The target was an HPt domain-containing protein.

Target sequence: MSISGSSAGDGSANGVCLPASGDPEDEQQDDSRETVLDLSVLRELEEELGGSGVAHNFARDYISIWEKRFRYLERSVEDNDPDAAMDAALSLKNSALMVGATRLAKLAIEVQRLVKCGDLAGVQQLLPAVARAGALTVRELKLGYLPPDS

Starting minibinder: MIKKELKKLKLLFIVIFRRILNQHEKRAEKLLKKLKKIKKDDEGDDDLKELIEEIEEFYRDFKNAIENEEELFELQIERLREEMRKEEKQ

Here is the predicted structure of the unmutated complex.
């Protein structure tokens, strides 16, 4: 029948809002194929700054704030608050792009899409993958980018 | 010493802000193109409503990007202040 596509949550047939297949096998989104951390982003920052000290601090500050940003997303989903969820997704995306956390950025973009479609249940299902990508980003920054013993 | 670190912090801000602008430049150009199209008044209400939503999404994303970096920049400033205190004790 004609679904005018005009009601709240009507992104089901329009555009890219197709989380409707929400079956378990669709969770097989293979995030492991995305690079966790693209170090060229921080290396280019070092080149533009003429040194590494400020760039290292930038990465340390990202690490120190990452959990706060993830918990904001987590709470927004628990509270069923799509406006807060959108802000949280944008914060995760924009900060991830600035350090080269490519896998996390891609997941945050998917969270944005789900929030825009009104699918907070889909966001909740994605939270473990977001948490895992963020934890891997932090680990790779600490072990692969930052000098030991800050 | 302190002037060198302040210069590096200024450069960090400029680089980061330039990256935010570059990330949003294509979206801004698309919005300008849509605004020029609406000047004719022949677009109908649905086109205007969609454009308003896209402008709001752009502004929200752009504002978020800036606010995220302001938070990190303040941490860098505080680090510089702590270095200044250590040098004064020397």
């Amino acid at each position: 029948m004609s679904i005018s596509g005009s009601s709240a949550g009507d992104g089901s047939a329009n555009g890219v809002c197709l989380p409707a297949s929400g079956d378990p096998e669709d969770e097989q989104q293979d995030d492991s194929r995305e690079t966790v951390l693209d170090l060229s982003v921080l290396r280019e920052l070092e080149e533009e700054l003429g040194g590494s000290g400020v760039a290292h601090n930038f990465a340390r500050d990202y690490i120190s704030i990452w959990e706060k940003r993830f918990r904001y997303l987590e709470r927004s989903v628990e509270d069923n608050d799509p406006d807060a969820a959108m802000d949280a997704a944008l914060s995760l995306k924009n900060s991830a792009l600035m350090v080269g956390a490519t896998r996390l950025a891609k997941l945050a973009i998917e969270v944005q899409r789900l929030v825009k479609c009104g699918d907070l249940a889909g966001v909740q299902q994605l939270l473990p993958a977001v948490a895992r990508a963020g934890a891997l980003t932090v680990r790779e920054l600490k072990l692969g980018y930052l000098p030991p013993d800050s | 010493m302190i002037k060198k670190e302040l210069k590096k912090l200024k450069l960090l801000f400029i680089v980061i802000f330039r990256r935010i602008l570059n990330q949003h430049e294509k979206r801004a150009e698309k919005l300008l193109k849509k605004l020029k199209k609406i000047k004719k008044d022949d677009e109908g209400d649905d086109d205007l409503k969609e454009l308003i939503e896209e402008i709001e999404e752009f502004y929200r994303d752009f504002k978020n990007a800036i606010e995220n970096e302001e938070e990190l920049f303040e941490l860098q400033i505080e680090r510089l202040r702590e270095e200044m205190r250590k040098e004064e004790k020397q």

None of these binders was made or tested; all structures and binding effects are predictions.

The first mutant carried L11P, in the binder's first helix, where the leucine rested against target L49. This was likely a wash for binding, so the starting design remained the baseline, the best design so far. Proline only grazed L49, and binder L75 lost contact with target I65. Proline usually strains a helix, and the contacts did not explain why it was tolerated.

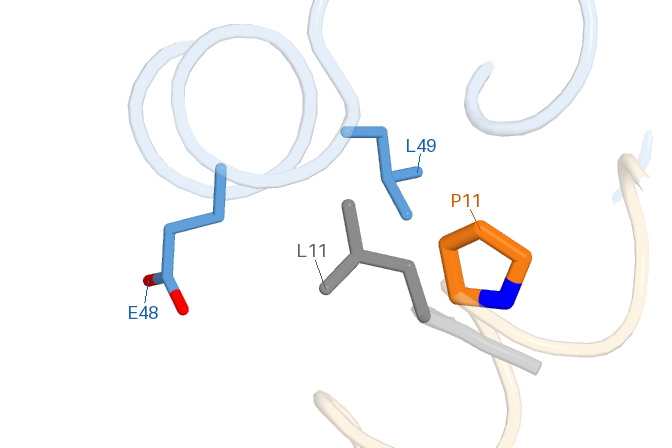
L11P near target E48 and L49, with the old side chain in gray, the new one in orange and target residues in blue. These views use one predicted model apiece and draw its polar contacts as dashes; the text counts only contacts that most of the models share.

In the second helix, E57N replaced a glutamate that formed a salt bridge with target K116. Grafting it onto the baseline loosened the predicted grip, and it was dropped. The shorter, neutral asparagine hardly reached K116, suggesting that the charge pairing mattered.

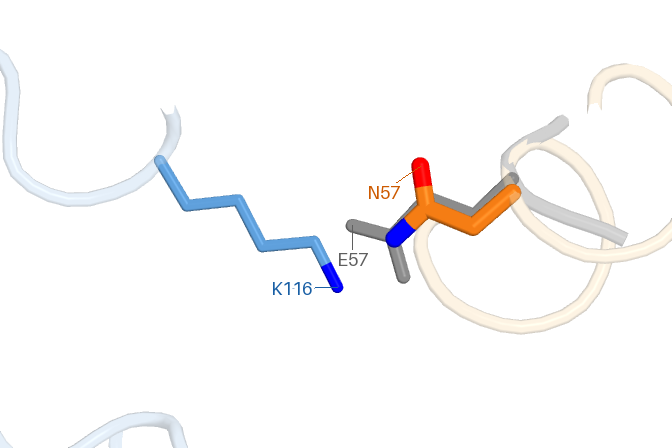
E57N beside target K116.

E50N made the same substitution earlier in that helix, at a position with no lasting target contact. My read of the prediction was a probable gain in affinity, and E50N joined the baseline. The asparagine did not engage the target either, and binder R18 lost its salt bridge to target E48, so the contacts left the gain unexplained.

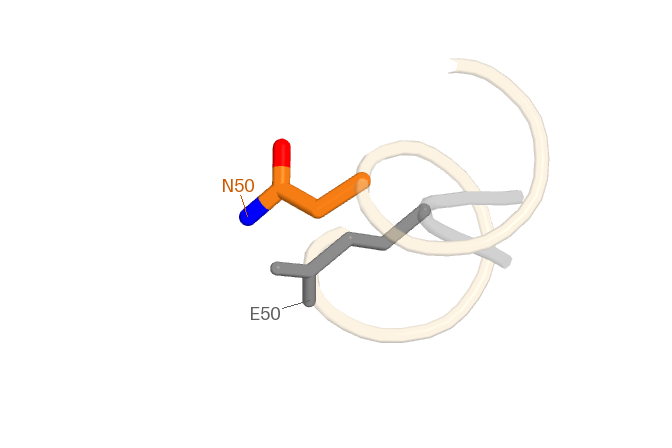
E50N, with no target residue near enough to show.

The next mutant paired E69F with L75M, both in the second helix. Binder E69 lay against target F58 and M98, and L75 against target D61. Compared with the baseline, the pair was predicted to enhance affinity, and both edits were kept.

F69 touched the same hydrophobic residues, which plausibly suited an aromatic ring better than a carboxylate, while M75 reached target I65 as well as D61. Binder R18 regained its salt bridge, though binder N68 lost contacts with target R69 and the backbone of S91. Neither edit could be credited alone.

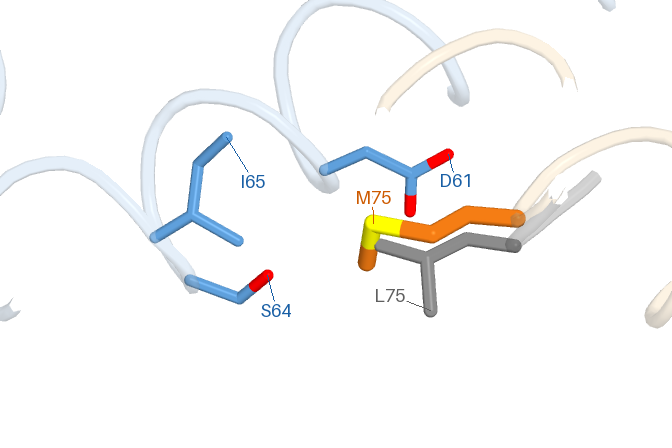
L75M with target D61, S64 and I65.

D61S and F69Y came next. The binder's D61 had formed a salt bridge with target K93, hydrogen-bonded to N94 and leaned on L90, while F69 sat on target F58 and M98. The combination was likely a major setback for binding and was discarded.

Serine only brushed the aspartate's partners, whereas tyrosine kept the ring's contacts. Binder L9 also came away from target V54. Losing the aspartate's polar network seemed the likelier cause, though a hydroxyl on a hydrophobic patch could have contributed.

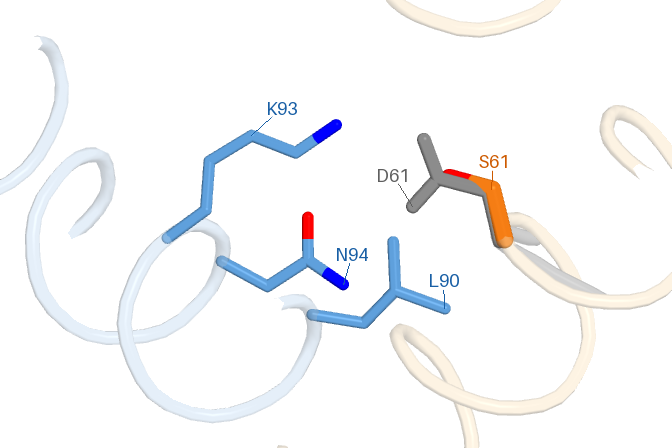
D61S facing target L90, K93 and N94.

Near the start of the first helix, E5L replaced a glutamate that had no consistent target partner. Adding it tightened the modelled grip, and it became part of the baseline. The leucine lightly touched target V54, and binder K8 gained a hydrogen bond to the backbone of target L49. A nonpolar side chain may have helped this end of the helix settle against the target.

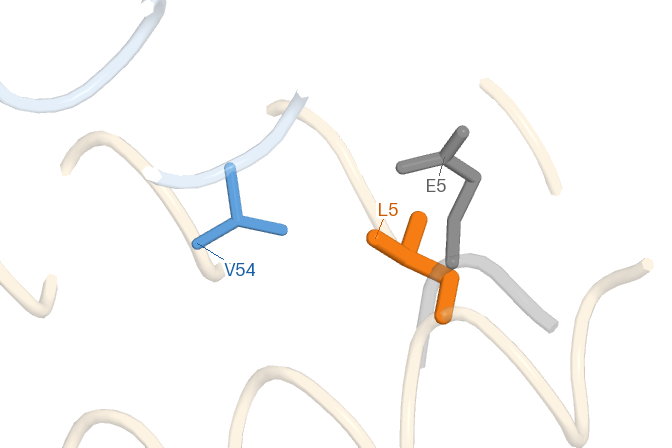
E5L near target V54.

Another mutant combined D42K, at a loop position with no stable target contact, and L72F, whose leucine nestled among target F58, D61 and I65. The prediction pointed to a large loss in affinity, so neither edit was retained.

K42 stayed clear of the target. F72 kept target F58 and I65, left D61 and reached Y62, S95 and M98. Meanwhile, binder L12 lost target F58, and binder R19 and N68 lost hydrogen bonds to target V41 and S91, respectively. The bulkier ring may have pushed the interface out of place, but the loop's charge reversal could also have been responsible.

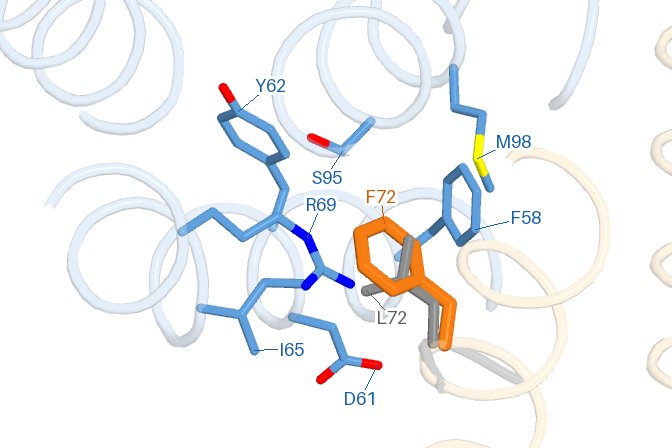
L72F among target F58, D61, Y62, I65, S95 and M98.

I16L changed a first-helix residue touching target F58, and came with D41N, at a loop position without a steady partner. Relative to the baseline, this mutant was predicted to reduce affinity and was set aside.

L16 kept F58 and added target M98, and new contacts elsewhere included a salt bridge from binder R60 to target D83. However, binder L12 shifted from F58 to target L49, and binder F69 also lost F58. Poorer packing around that ring may have outweighed the additions, though D41N's share was unknown.

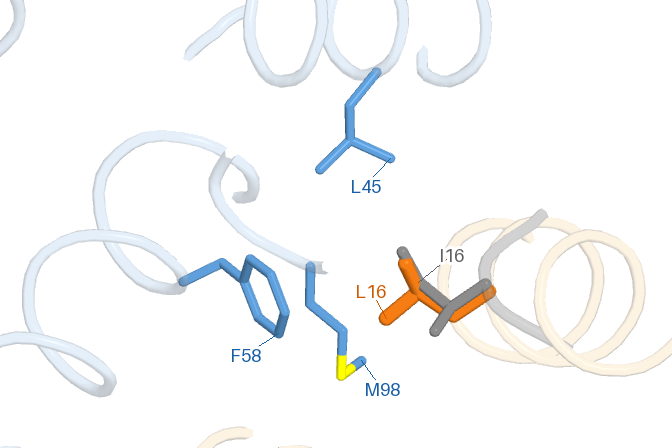
I16L with target L45, F58 and M98.

R79E reversed the charge of a second-helix arginine that lay along target N57 and formed a salt bridge with target D61. It was likely a severe setback for binding, and the arginine stayed. The glutamate put a negative charge close to that same aspartate, presumably turning attraction into repulsion.

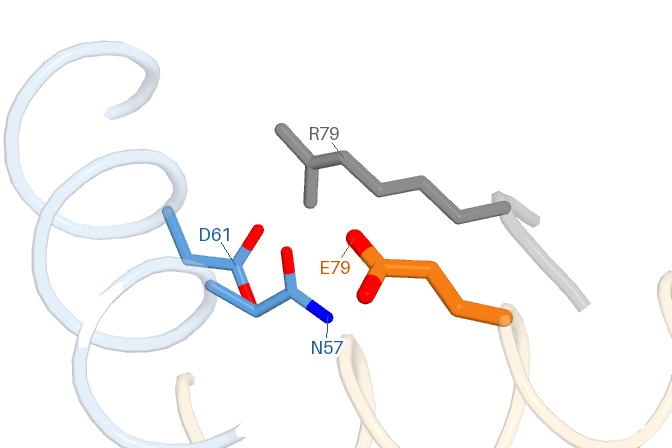
R79E opposite target N57 and D61.

I16L and D42K were then tried together, replacing the isoleucine on target F58 and a loop aspartate that did not engage the target. Grafting them onto the baseline greatly loosened its predicted grip, and both were dropped.

L16 still touched F58, and K42 found no partner. Again binder L12 moved to target L49, and both it and binder F69 lost F58. Binder N68 also lost its hydrogen bond to target S91. Both mutants containing D42K fared very poorly, hinting at an indirect cost in the loop, though neither isolated it.

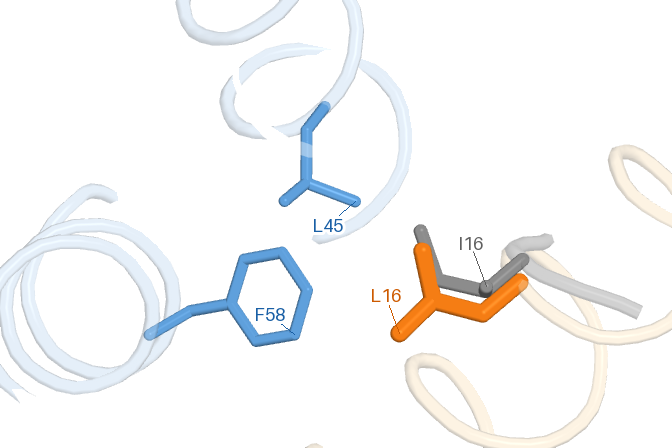
I16L next to target L45 and F58.

K37S, in the first helix, and E43G, in the loop, removed charged side chains that made no regular contact with the target. I read the prediction as probably no real difference in affinity, and the baseline stood. Neither replacement picked up a contact, consistent with positions outside the interface.

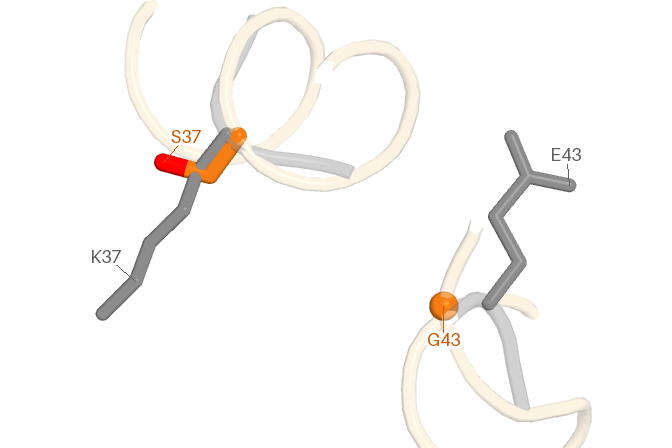
K37S and E43G, with no target residue close enough to draw.

Q76G removed a second-helix side chain that hydrogen-bonded to the backbone of target V54. It was predicted to roughly preserve affinity and was not adopted. Glycine only skimmed target D61, while binder L9 lost target V54 and binder R19 lost its bond to the target's V41 backbone. These contacts were apparently dispensable here.

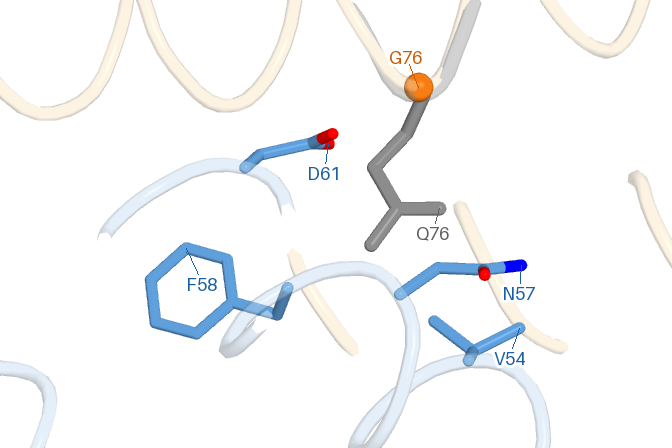
Q76G with target V54, N57, F58 and D61.

E57D shortened the binder glutamate that paired with target K116. For binding, it was likely a wash, so the baseline kept E57. Aspartate maintained the salt bridge. Set beside the similarly sized but neutral asparagine tried earlier, it suggested that charge mattered more than length at this position.

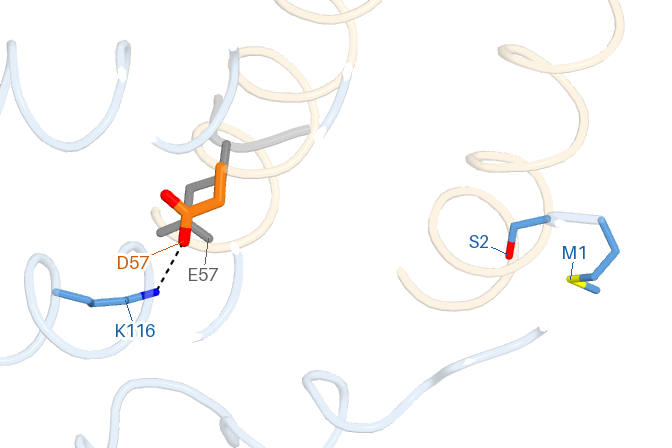
E57D with target K116, M1 and S2.

E54D shortened another second-helix glutamate, this one without a persistent target contact. The swap left the computed grip about the same and was not carried forward. Aspartate also found no steady partner, and with the charge conserved, probably little had changed.

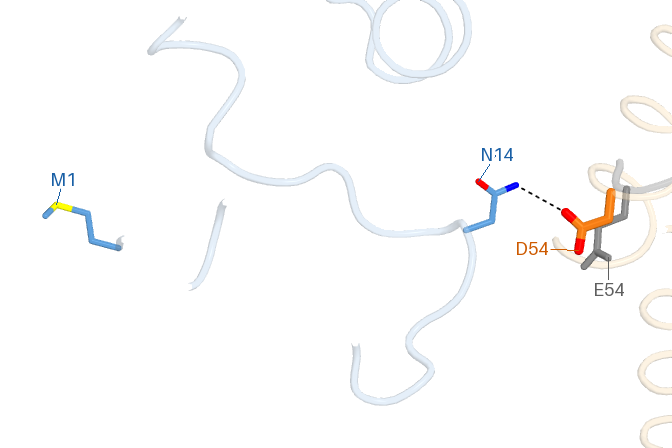
E54D with target M1 and N14.

I20V and R27M were paired in the first helix, where I20 just brushed target M98 and R27 had no lasting contact. The prediction indicated a probable loss in affinity, and both were rejected.

V20 still grazed M98, and M27 remained unengaged. Binder E57 added packing against target K116, but binder F69 lost target F58. That loss echoed the I16L mutants and might explain the result, though it could not be assigned to either edit.

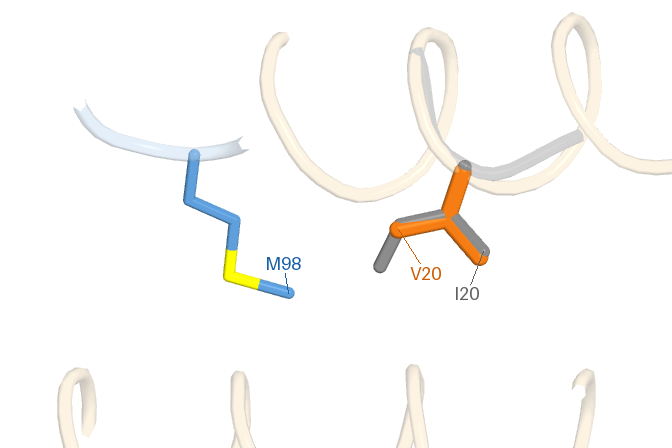
I20V beside target M98.

K8H replaced a first-helix lysine that lay across target V54 and hydrogen-bonded to the backbone of target L49 and G50. Against the baseline, it was predicted to reduce affinity, so K8 stayed. Histidine kept the V54 contact but lost the hydrogen bonds, probably because its shorter, stiffer side chain could not reach the carbonyls where the target's helix gives way to a loop.

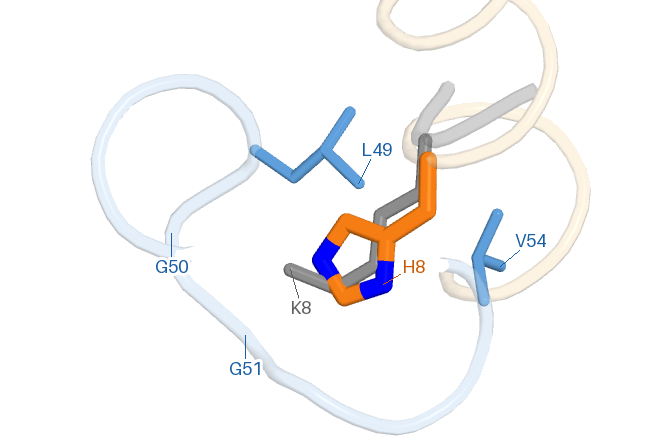
K8H near target L49, G50, G51 and V54.

The best design overall carried E5L, E50N, E69F and L75M. It was predicted to bind far better than the start, with a confidently modelled interface.

Final sequence: MIKKLLKKLKLLFIVIFRRILNQHEKRAEKLLKKLKKIKKDDEGDDDLKNLIEEIEEFYRDFKNAIENFEELFEMQIERLREEMRKEEKQ

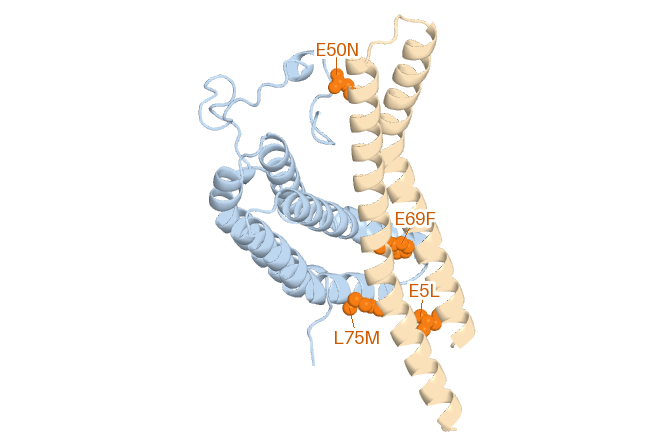
The final complex, with the target in pale blue, the binder in pale orange and the side chains changed by E5L, E50N, E69F and L75M as orange spheres.

For this target, the predictions favored a hydrophobic center with well-matched charges around it. Binder L12, V15, I16, F69, L72 and M75 covered the surface formed by target L45, V54, F58, I65 and M98. Phenylalanine at binder position 69 and methionine at 75 helped as a pair, and leucine at 5 helped at the edge.

Around that center, the favored binder had an acid of either length at 57 for target K116, a positive arginine at 79 for target D61, and a long hydrogen-bond donor at 8 for the target backbone. It probably also needed aspartate at 61 for target K93 and N94. Binder R19, R60, N64, N68 and E71 supplied further polar contacts but were never varied.

The predictions argued against neutralizing position 57, placing an acid at 79 or putting histidine at 8. More tentatively, since the evidence came from paired edits, they disfavored extra bulk at 72, lysine at 42 and changes that pulled binder L12 or F69 away from target F58.